The target is a TetR family transcriptional regulator C-terminal domain-containing protein from Bacillales. Its site is mostly helical, with hydrophobic side chains bordered by lysines and an arginine.

Target sequence: MLSSQKTSLFRKRMLQILTSTIQKKLDMQGINQGMDKELITQYTASAFVGIVEWWILNNMLHSPQLMAEQAWKLFERNNICC

Starting antibody Fv: VH: QVQLQESGPGLVKPSETLSLTCTVSGGSVNSFFLFWGWIRQPPGKGLEWIGSIFFFGFTDYNPSLKSRVTISVDTSKNQFSLKMNSMTAADTAVYYCARNGDDDGNVELLLNIDLFYYWGQGTLVTVSS VL: QSALTQPPSVSGAPGQRVAISCTGSSANDDDEMDIHWYQQLPRTAPKLLIYGDDNRPSGVPDRFSGSQSGTSASLVITGLQPEDEADYFCQSFLFNIDSEVFGTGTKVTVL

Structure prediction before any mutation:
Amino acid sequence: MLSSQKTSLFRKRMLQILTSTIQKKLDMQGINQGMDKELITQYTASAFVGIVEWWILNNMLHSPQLMAEQAWKLFERNNICC
Amino acid sequence: QVQLQESGPGLVKPSETLSLTCTVSGGSVNSFFLFWGWIRQPPGKGLEWIGSIFFFGFTDYNPSLKSRVTISVDTSKNQFSLKMNSMTAADTAVYYCARNGDDDGNVELLLNIDLFYYWGQGTLVTVSS
Amino acid sequence: QSALTQPPSVSGAPGQRVAISCTGSSANDDDEMDIHWYQQLPRTAPKLLIYGDDNRPSGVPDRFSGSQSGTSASLVITGLQPEDEADYFCQSFLFNIDSEVFGTGTKVTVL
């Protein structure tokens, strides 16, 4: 059973990595036009961390390949480029 | 069993760019939620983290090296690479590639993303004029 | 100088207990720091020995244990064996410098 301290550190570190990278790769044209860049960044990073944490805590029942494919499609919906 | 092997030149001239490649076998470099890192160790000294690359090309770099370092993945070759510009004698070191976590269902190890579980055997890079 | 400080060396006779300290700066957040430990035999890559305070990866003997309090951590080796003679490094991500940091290293000598 995981402690709340371990999941808190995981979330803090993942958010740090993701927010830095998402800000660099986020395209503010198209679907994101007129939106606040920092709000989209925080929304996307938090959602991704939440999905990963949920997946790990539920014994990784979805394959890593499926998770990668679905997570990539979610990033594409928000105009986050490779 | 996942194995990592560094390859690249053992000698680099000052001011030139180092390019190293880590070949992954027994697993996929395109694994979800795994971090692939580069760490170096000057002869007789301690270990220094250079940077890591996460799934989708997300990167995290040592701030002291960030301006001259790029880490990338080539999924078609199952490799990840380090490029480091403007090499100097202070950059002479053994360079290791490494991976965090074990993807065999060890939740505790996966949640500790700031560790390195699998290591290559290292390659010495000498910077000499 | 590394932000994680270790004694340069410790020694012990076979069968004895040795402890290696790892001390971080006061800028670290104590409740958000995990210390990991590595063993490095001569001319080999480091090997993860202890992670996340006191977890042992598969294959690491239970005579190796870790503990953490505040900005300090300790690696304890009980029942010291000749094969334990190596360099030992602590490691953590330090938020104040935004980097993975390895400790200064400790050489363990078996007498």

All structures and binding effects described here were predicted, not measured. Antibody residues are marked heavy or light and numbered sequentially along each chain; unmarked residues are the target's.

The first candidate was heavy F54Y + T59H + I113D. Heavy F54 had grazed M14, heavy T59 had grazed T21, and heavy I113 had packed against F10, R13 and M14. The modelled interface deteriorated. Although the tyrosine hydrogen-bonded to R13, the aspartate lost M14 and heavy D114 lost its R13 salt bridge. A second acid beside hydrophobic residues may have been costly.

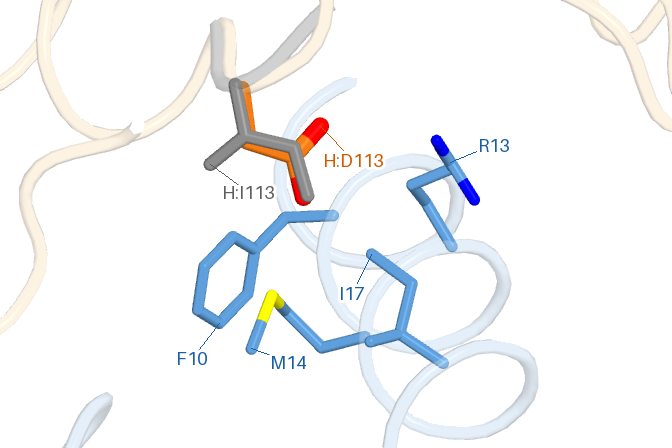
Heavy I113D near F10, R13, M14 and I17, with the old side chain gray, the new orange and target residues blue. Each close-up shows one of several predicted models, with close polar atoms joined by dashes; the text follows the consensus of the predictions, so the two can differ.

Heavy I113F + light D34N + D98K changed the same isoleucine, an aspartate resting on L9 and another hydrogen-bonded to Q16. The predicted effect was neutral. The phenylalanine kept the old contacts and added I17, perhaps offsetting the lost hydrogen bond and looser contact with L9.

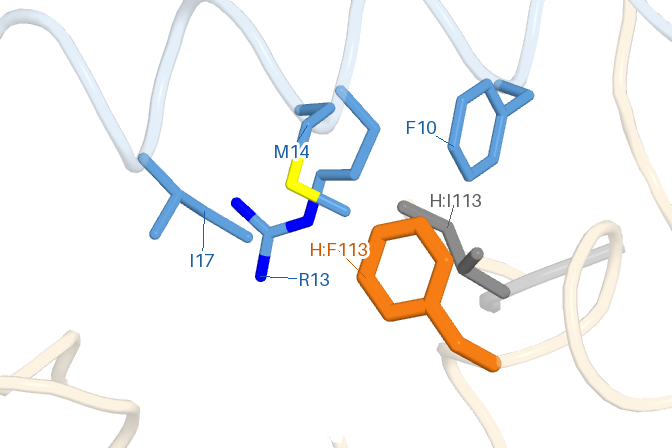
Heavy I113F beside F10, R13, M14 and I17.

Next came heavy F56I + light D31G + F95Y. Heavy F56 had covered A68, A71, W72 and F75, light F95 had met L9, K12 and R13, and light D31 had no steady contact. The modelled interface held level. The tyrosine shifted to R13 and Q16. The isoleucine only brushed W72, but heavy F55 picked up W72 and F75, apparently covering for its neighbor.

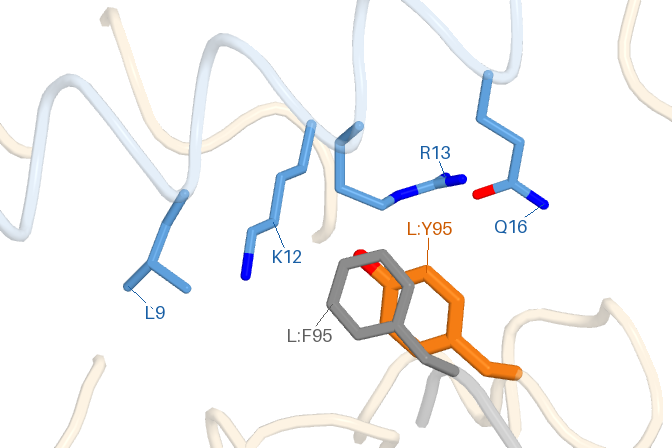
Light F95Y with L9, K12, R13 and Q16.

In heavy F55L + light M33L + F93Q, the original residues had, respectively, packed on A68, skimmed L9, and lain against R13 and Q16. The set was predicted to be deleterious. Heavy L55 reached F48 and F75, but light Q93 left both partners, and the light D98–Q16 hydrogen bond and light E100–R13 salt bridge vanished. The light-chain ring may have supported these polar contacts.

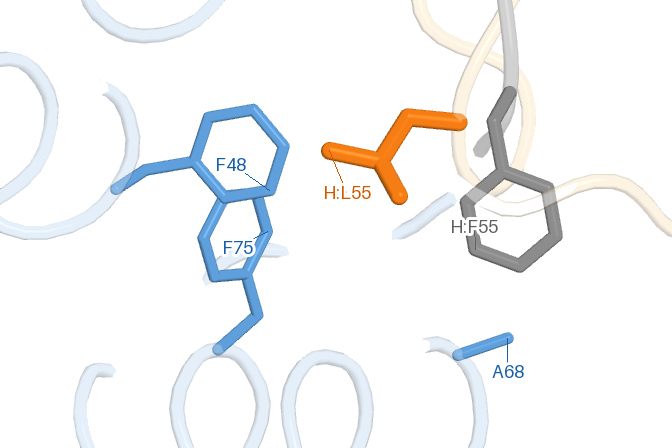
Heavy F55L near F48, A68 and F75.

Heavy F32K + L111G + I113V altered the isoleucine again, along with heavy F32, nestled among F48, W55, P64, M67, A68 and A71, and heavy L111, against L2, F10 and I56. The predicted effect was negative. The lysine retained only A68, the valine only R13, and the glycine hardly touched anything. Lost hydrophobic burial was the likely cause.

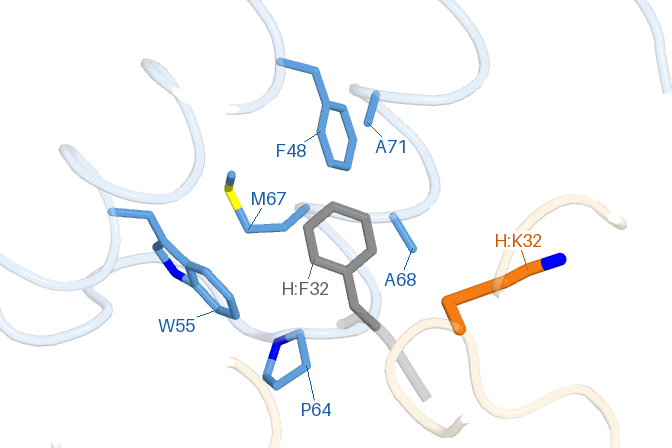
Heavy F32K with F48, W55, P64, M67, A68 and A71.

Heavy D114Q + light F93Q + E100W replaced both acids, each salt-bridged to R13, and the ring lying against R13 and Q16. The modelled interface worsened. Light Q93 still touched R13, but neither acid's replacement held the target, suggesting that the arginine needed negative partners.

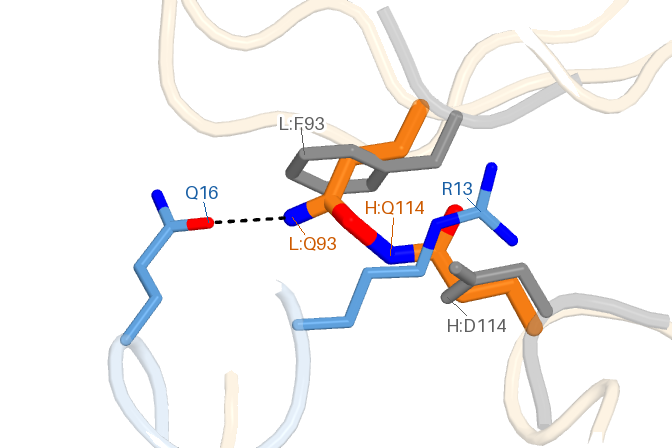
Light F93Q and heavy D114Q beside R13 and Q16.

Light D31E + E32L + F93Y revisited that ring, plus light D31, which lacked a steady partner, and light E32, which brushed Q5, L9 and K12. The combination was predicted to be neutral. The tyrosine kept its packing and hydrogen-bonded to Q16, while light E31 formed a salt bridge with K12. Such exposed polar contacts may gain little over contact with water.

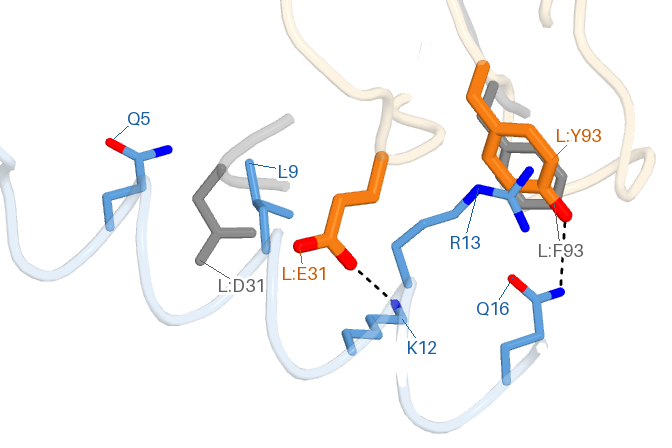
Light F93Y and D31E with Q5, L9, K12, R13 and Q16.

Heavy F35V + F56W + L111D exchanged a ring on M14 and I17, the ring beside W72, and the leucine on L2, F10 and I56. The predicted effect was negative. The tryptophan packed on F48, W72 and F75, but the valine lost contact and the aspartate traded its hydrophobic partners for a K6 salt bridge, probably a poor exchange.

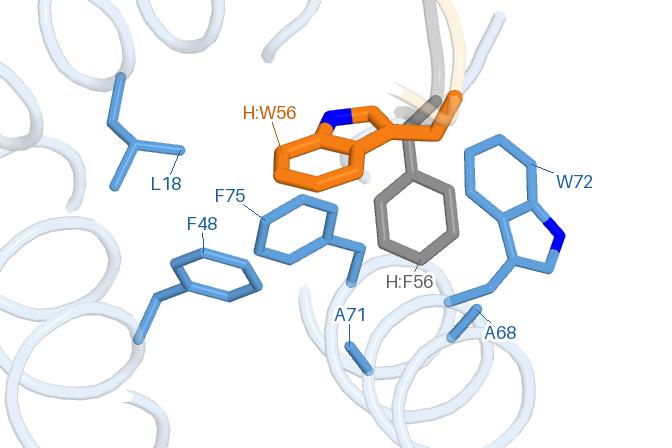
Heavy F56W among L18, F48, A68, A71, W72 and F75.

Heavy F32L + G57E + N112Q followed. Heavy F32 had occupied the patch around F48 and W55, heavy G57 had grazed K25, and heavy N112 had no stable contact. The modelled interface was essentially unchanged. The leucine packed on F48, V52, W55 and M67, suggesting that an aliphatic side chain could serve here. The glutamate paired with K25, while heavy F56 lost A71 and F75.

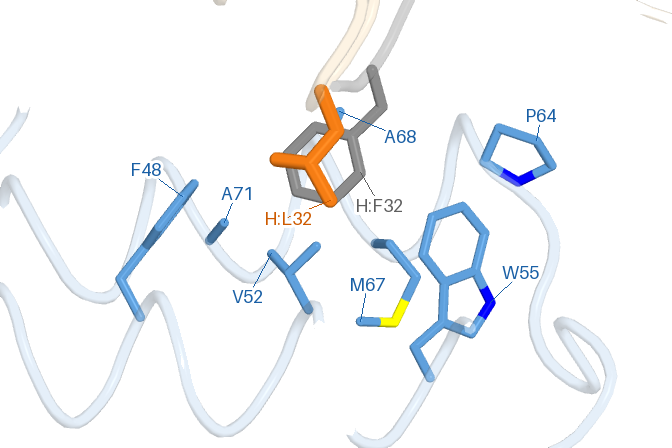
Heavy F32L with F48, V52, W55, P64, M67, A68 and A71.

Heavy F56G + L110I + light D53N changed the ring beside W72, a leucine on M60 and an aspartate without steady contact. The predicted effect was neutral. The isoleucine kept M60, and although the glycine offered almost no packing, heavy F55 reached W72. Heavy F56 thus seemed dispensable despite its broad contacts.

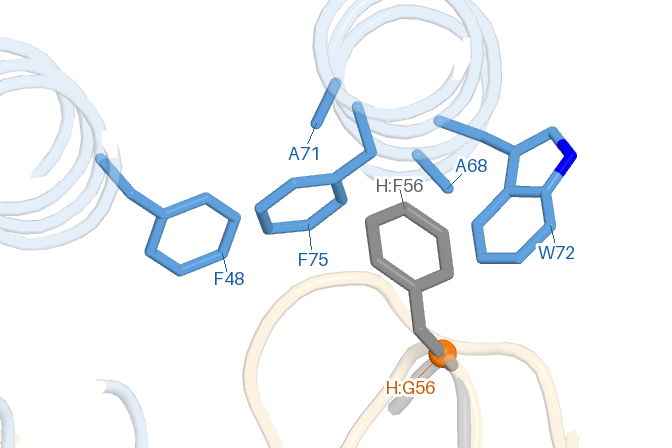
Heavy F56G near F48, A68, A71, W72 and F75.

In heavy F33Y + F54L + V107A, the old residues had, in order, packed on V52, grazed M14, and rested on L2 and I56. The modelled interface improved, and this candidate became the running best. The tyrosine lay against W55 and M60, while the leucine and alanine made only light contacts. The ring's new placement may have helped, but no mutation was tested alone.

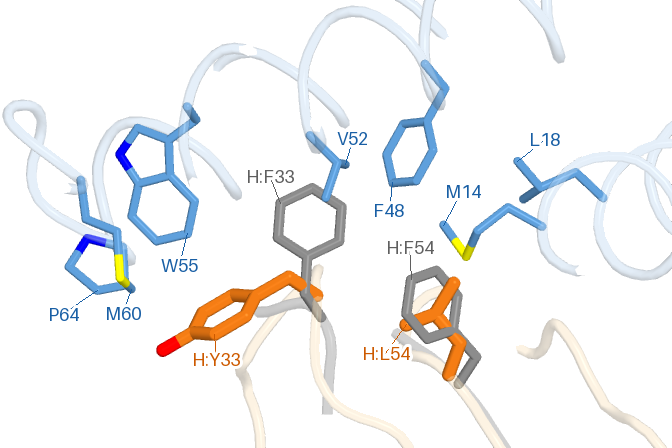
Heavy F33Y and F54L with M14, L18, F48, V52, W55, M60 and P64.

On that background, heavy F32H + L54M + D114L replaced the ring in the F48 patch, the leucine skimming M14, L18 and F48, and an acid paired with R13. The predicted effect was strongly negative. The methionine reached I17, but the histidine only brushed A68 and W72, and heavy L114 could not form a salt bridge. Losing hydrophobic packing and charge pairing together plausibly explained the large drop.

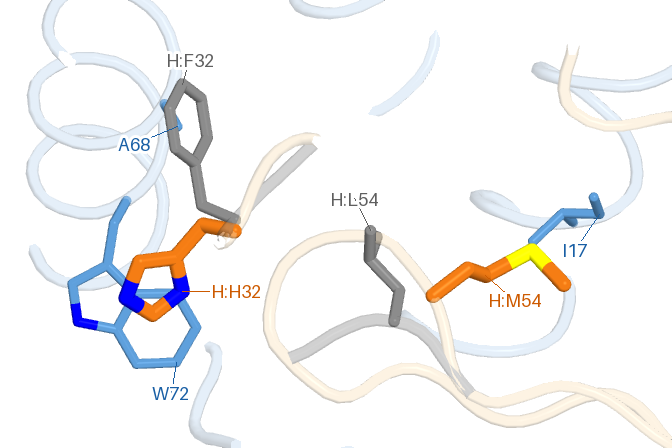
Heavy F32H and L54M near I17, A68 and W72, with the old binder laid onto the new pose.

Heavy Y33F + F56K + I113F changed residues that had packed, respectively, on W55 and M60; on A71, W72 and F75; and on F10, R13 and M14. The set was predicted to be neutral and was not kept. Heavy F33 moved to F10, M14, V52 and I56, heavy F113 added I17, and the lysine barely met W72. The tyrosine's hydroxyl therefore did not appear essential.

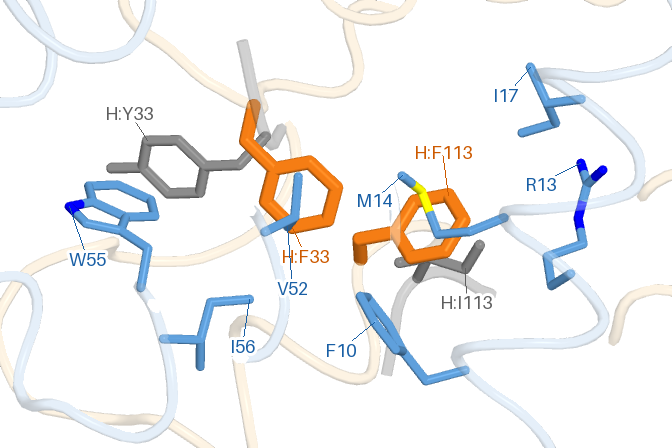
Heavy Y33F and I113F with F10, R13, M14, I17, V52, W55 and I56.

Heavy F32L + L110K + I113F altered the residues on the F48 patch, on I56 and M60, and on F10, R13 and M14. The modelled interface deteriorated. Heavy L32 stayed well packed, heavy F113 lost R13, and the lysine still lay on I56 and M60. Because the other mutations had appeared in neutral candidates, charge against this hydrophobic surface was the likeliest problem.

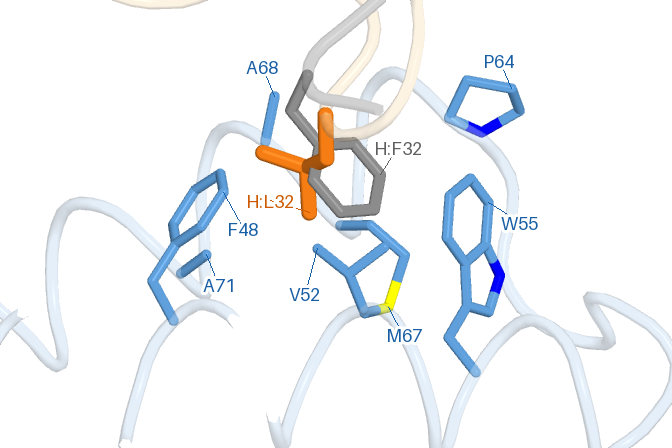
Heavy F32L among F48, V52, W55, P64, M67, A68 and A71.

Heavy E108Y + D114N + light D34T replaced acids that had paired with K6, paired with R13 and rested on L9, respectively. This was predicted to be strongly deleterious. The threonine kept L9, but the tyrosine only grazed L2 and the asparagine lost steady contact. Both salt bridges were gone, and removing so much negative charge probably suited this basic helix poorly.

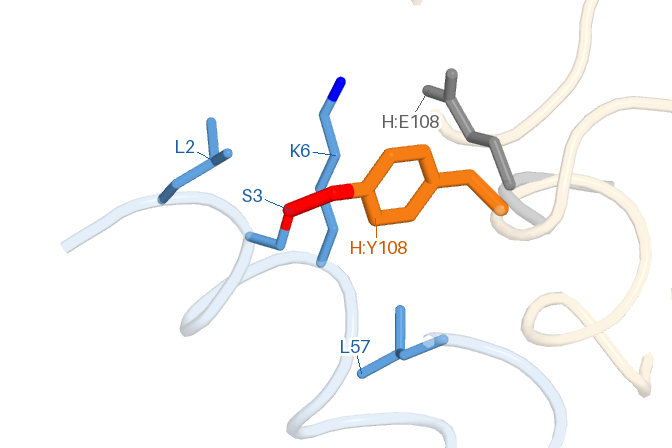
Heavy E108Y near L2, S3, K6 and L57.

Heavy Y33R + F56W + light D98R changed the tyrosine on W55 and M60, the ring beside W72 and the aspartate bonded to Q16. The predicted effect was negative. Heavy R33 met W55 and I56, light R98 hydrogen-bonded to the Q16 backbone, and the tryptophan packed broadly while heavy F55 lost F48. Placing a charge among hydrophobic residues, or crowding by the tryptophan, could have been responsible.

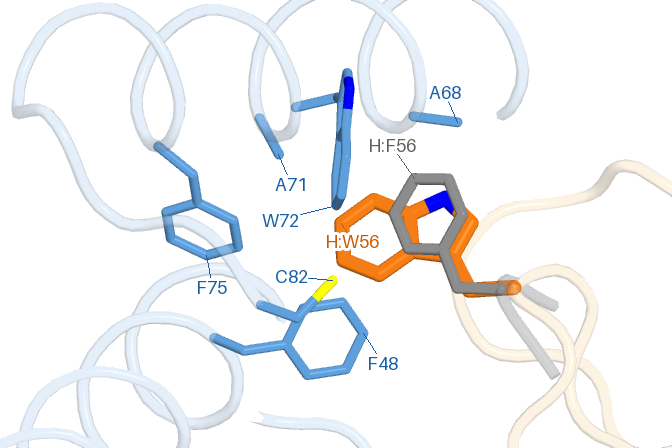
Heavy F56W with F48, A68, A71, W72, F75 and C82.

In heavy N30F + G57E + light D98K, the asparagine had lacked steady contact, the glycine had skimmed T21 and K25, and the aspartate had bonded to Q16. The candidate was predicted to be beneficial and became the running best. Heavy F30 packed on A68, heavy E57 paired with K25 and touched W72, heavy F55 gained A71 and F75, and light K98 only brushed Q16. Heavy G57E and light D98K had each appeared in neutral candidates, so the new ring or the combination may have made the difference.

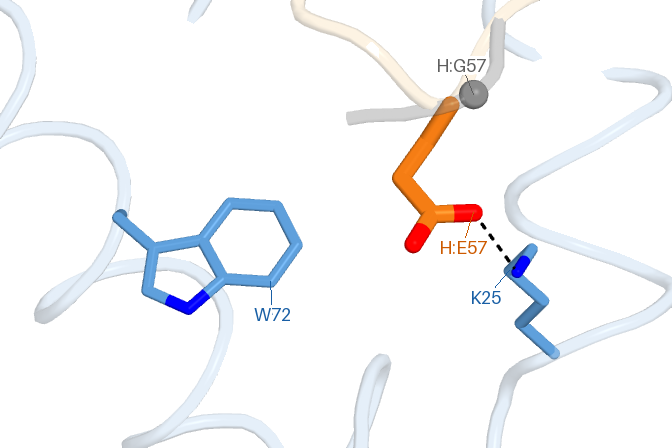
Heavy G57E beside K25 and W72.

The best design overall carried heavy N30F + F33Y + F54L + G57E + V107A and light D98K.

Final sequence: VH: QVQLQESGPGLVKPSETLSLTCTVSGGSVFSFYLFWGWIRQPPGKGLEWIGSILFFEFTDYNPSLKSRVTISVDTSKNQFSLKMNSMTAADTAVYYCARNGDDDGNAELLLNIDLFYYWGQGTLVTVSS VL: QSALTQPPSVSGAPGQRVAISCTGSSANDDDEMDIHWYQQLPRTAPKLLIYGDDNRPSGVPDRFSGSQSGTSASLVITGLQPEDEADYFCQSFLFNIKSEVFGTGTKVTVL

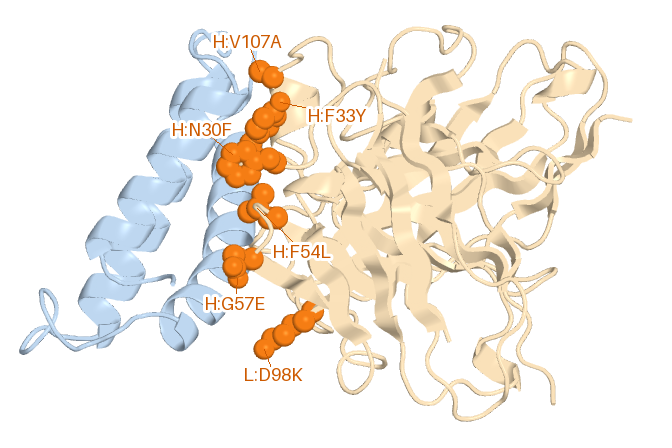
The final complex, target pale blue and binder pale orange, with side chains that differ from the start as orange spheres.

For this target, the predictions favored hydrophobic coverage flanked by acids, though every inference rests on combined mutations. They favored phenylalanine or leucine at heavy 32 against F48 and W55, an aromatic at heavy 33, and sizeable nonpolar residues at heavy 110, 111 and 113 over I56, M60, F10 and M14. Heavy F35, F55 and F58 supplied further packing, and heavy F30 extended it at A68. Around R13, they favored acids at heavy 114 and light 100, alongside heavy D60, and an aromatic at light 93. Glutamate at heavy 57 suited K25, and an acid near K6 seemed worth keeping. Heavy 56 and light 98 tolerated considerable change, although both candidates with heavy W56 fared worse. The predictions disfavored charged or polar residues on the hydrophobic patches, shrinking the side chains that covered F10 and M14, and above all removing heavy D114, whose loss always accompanied a poorer modelled interface.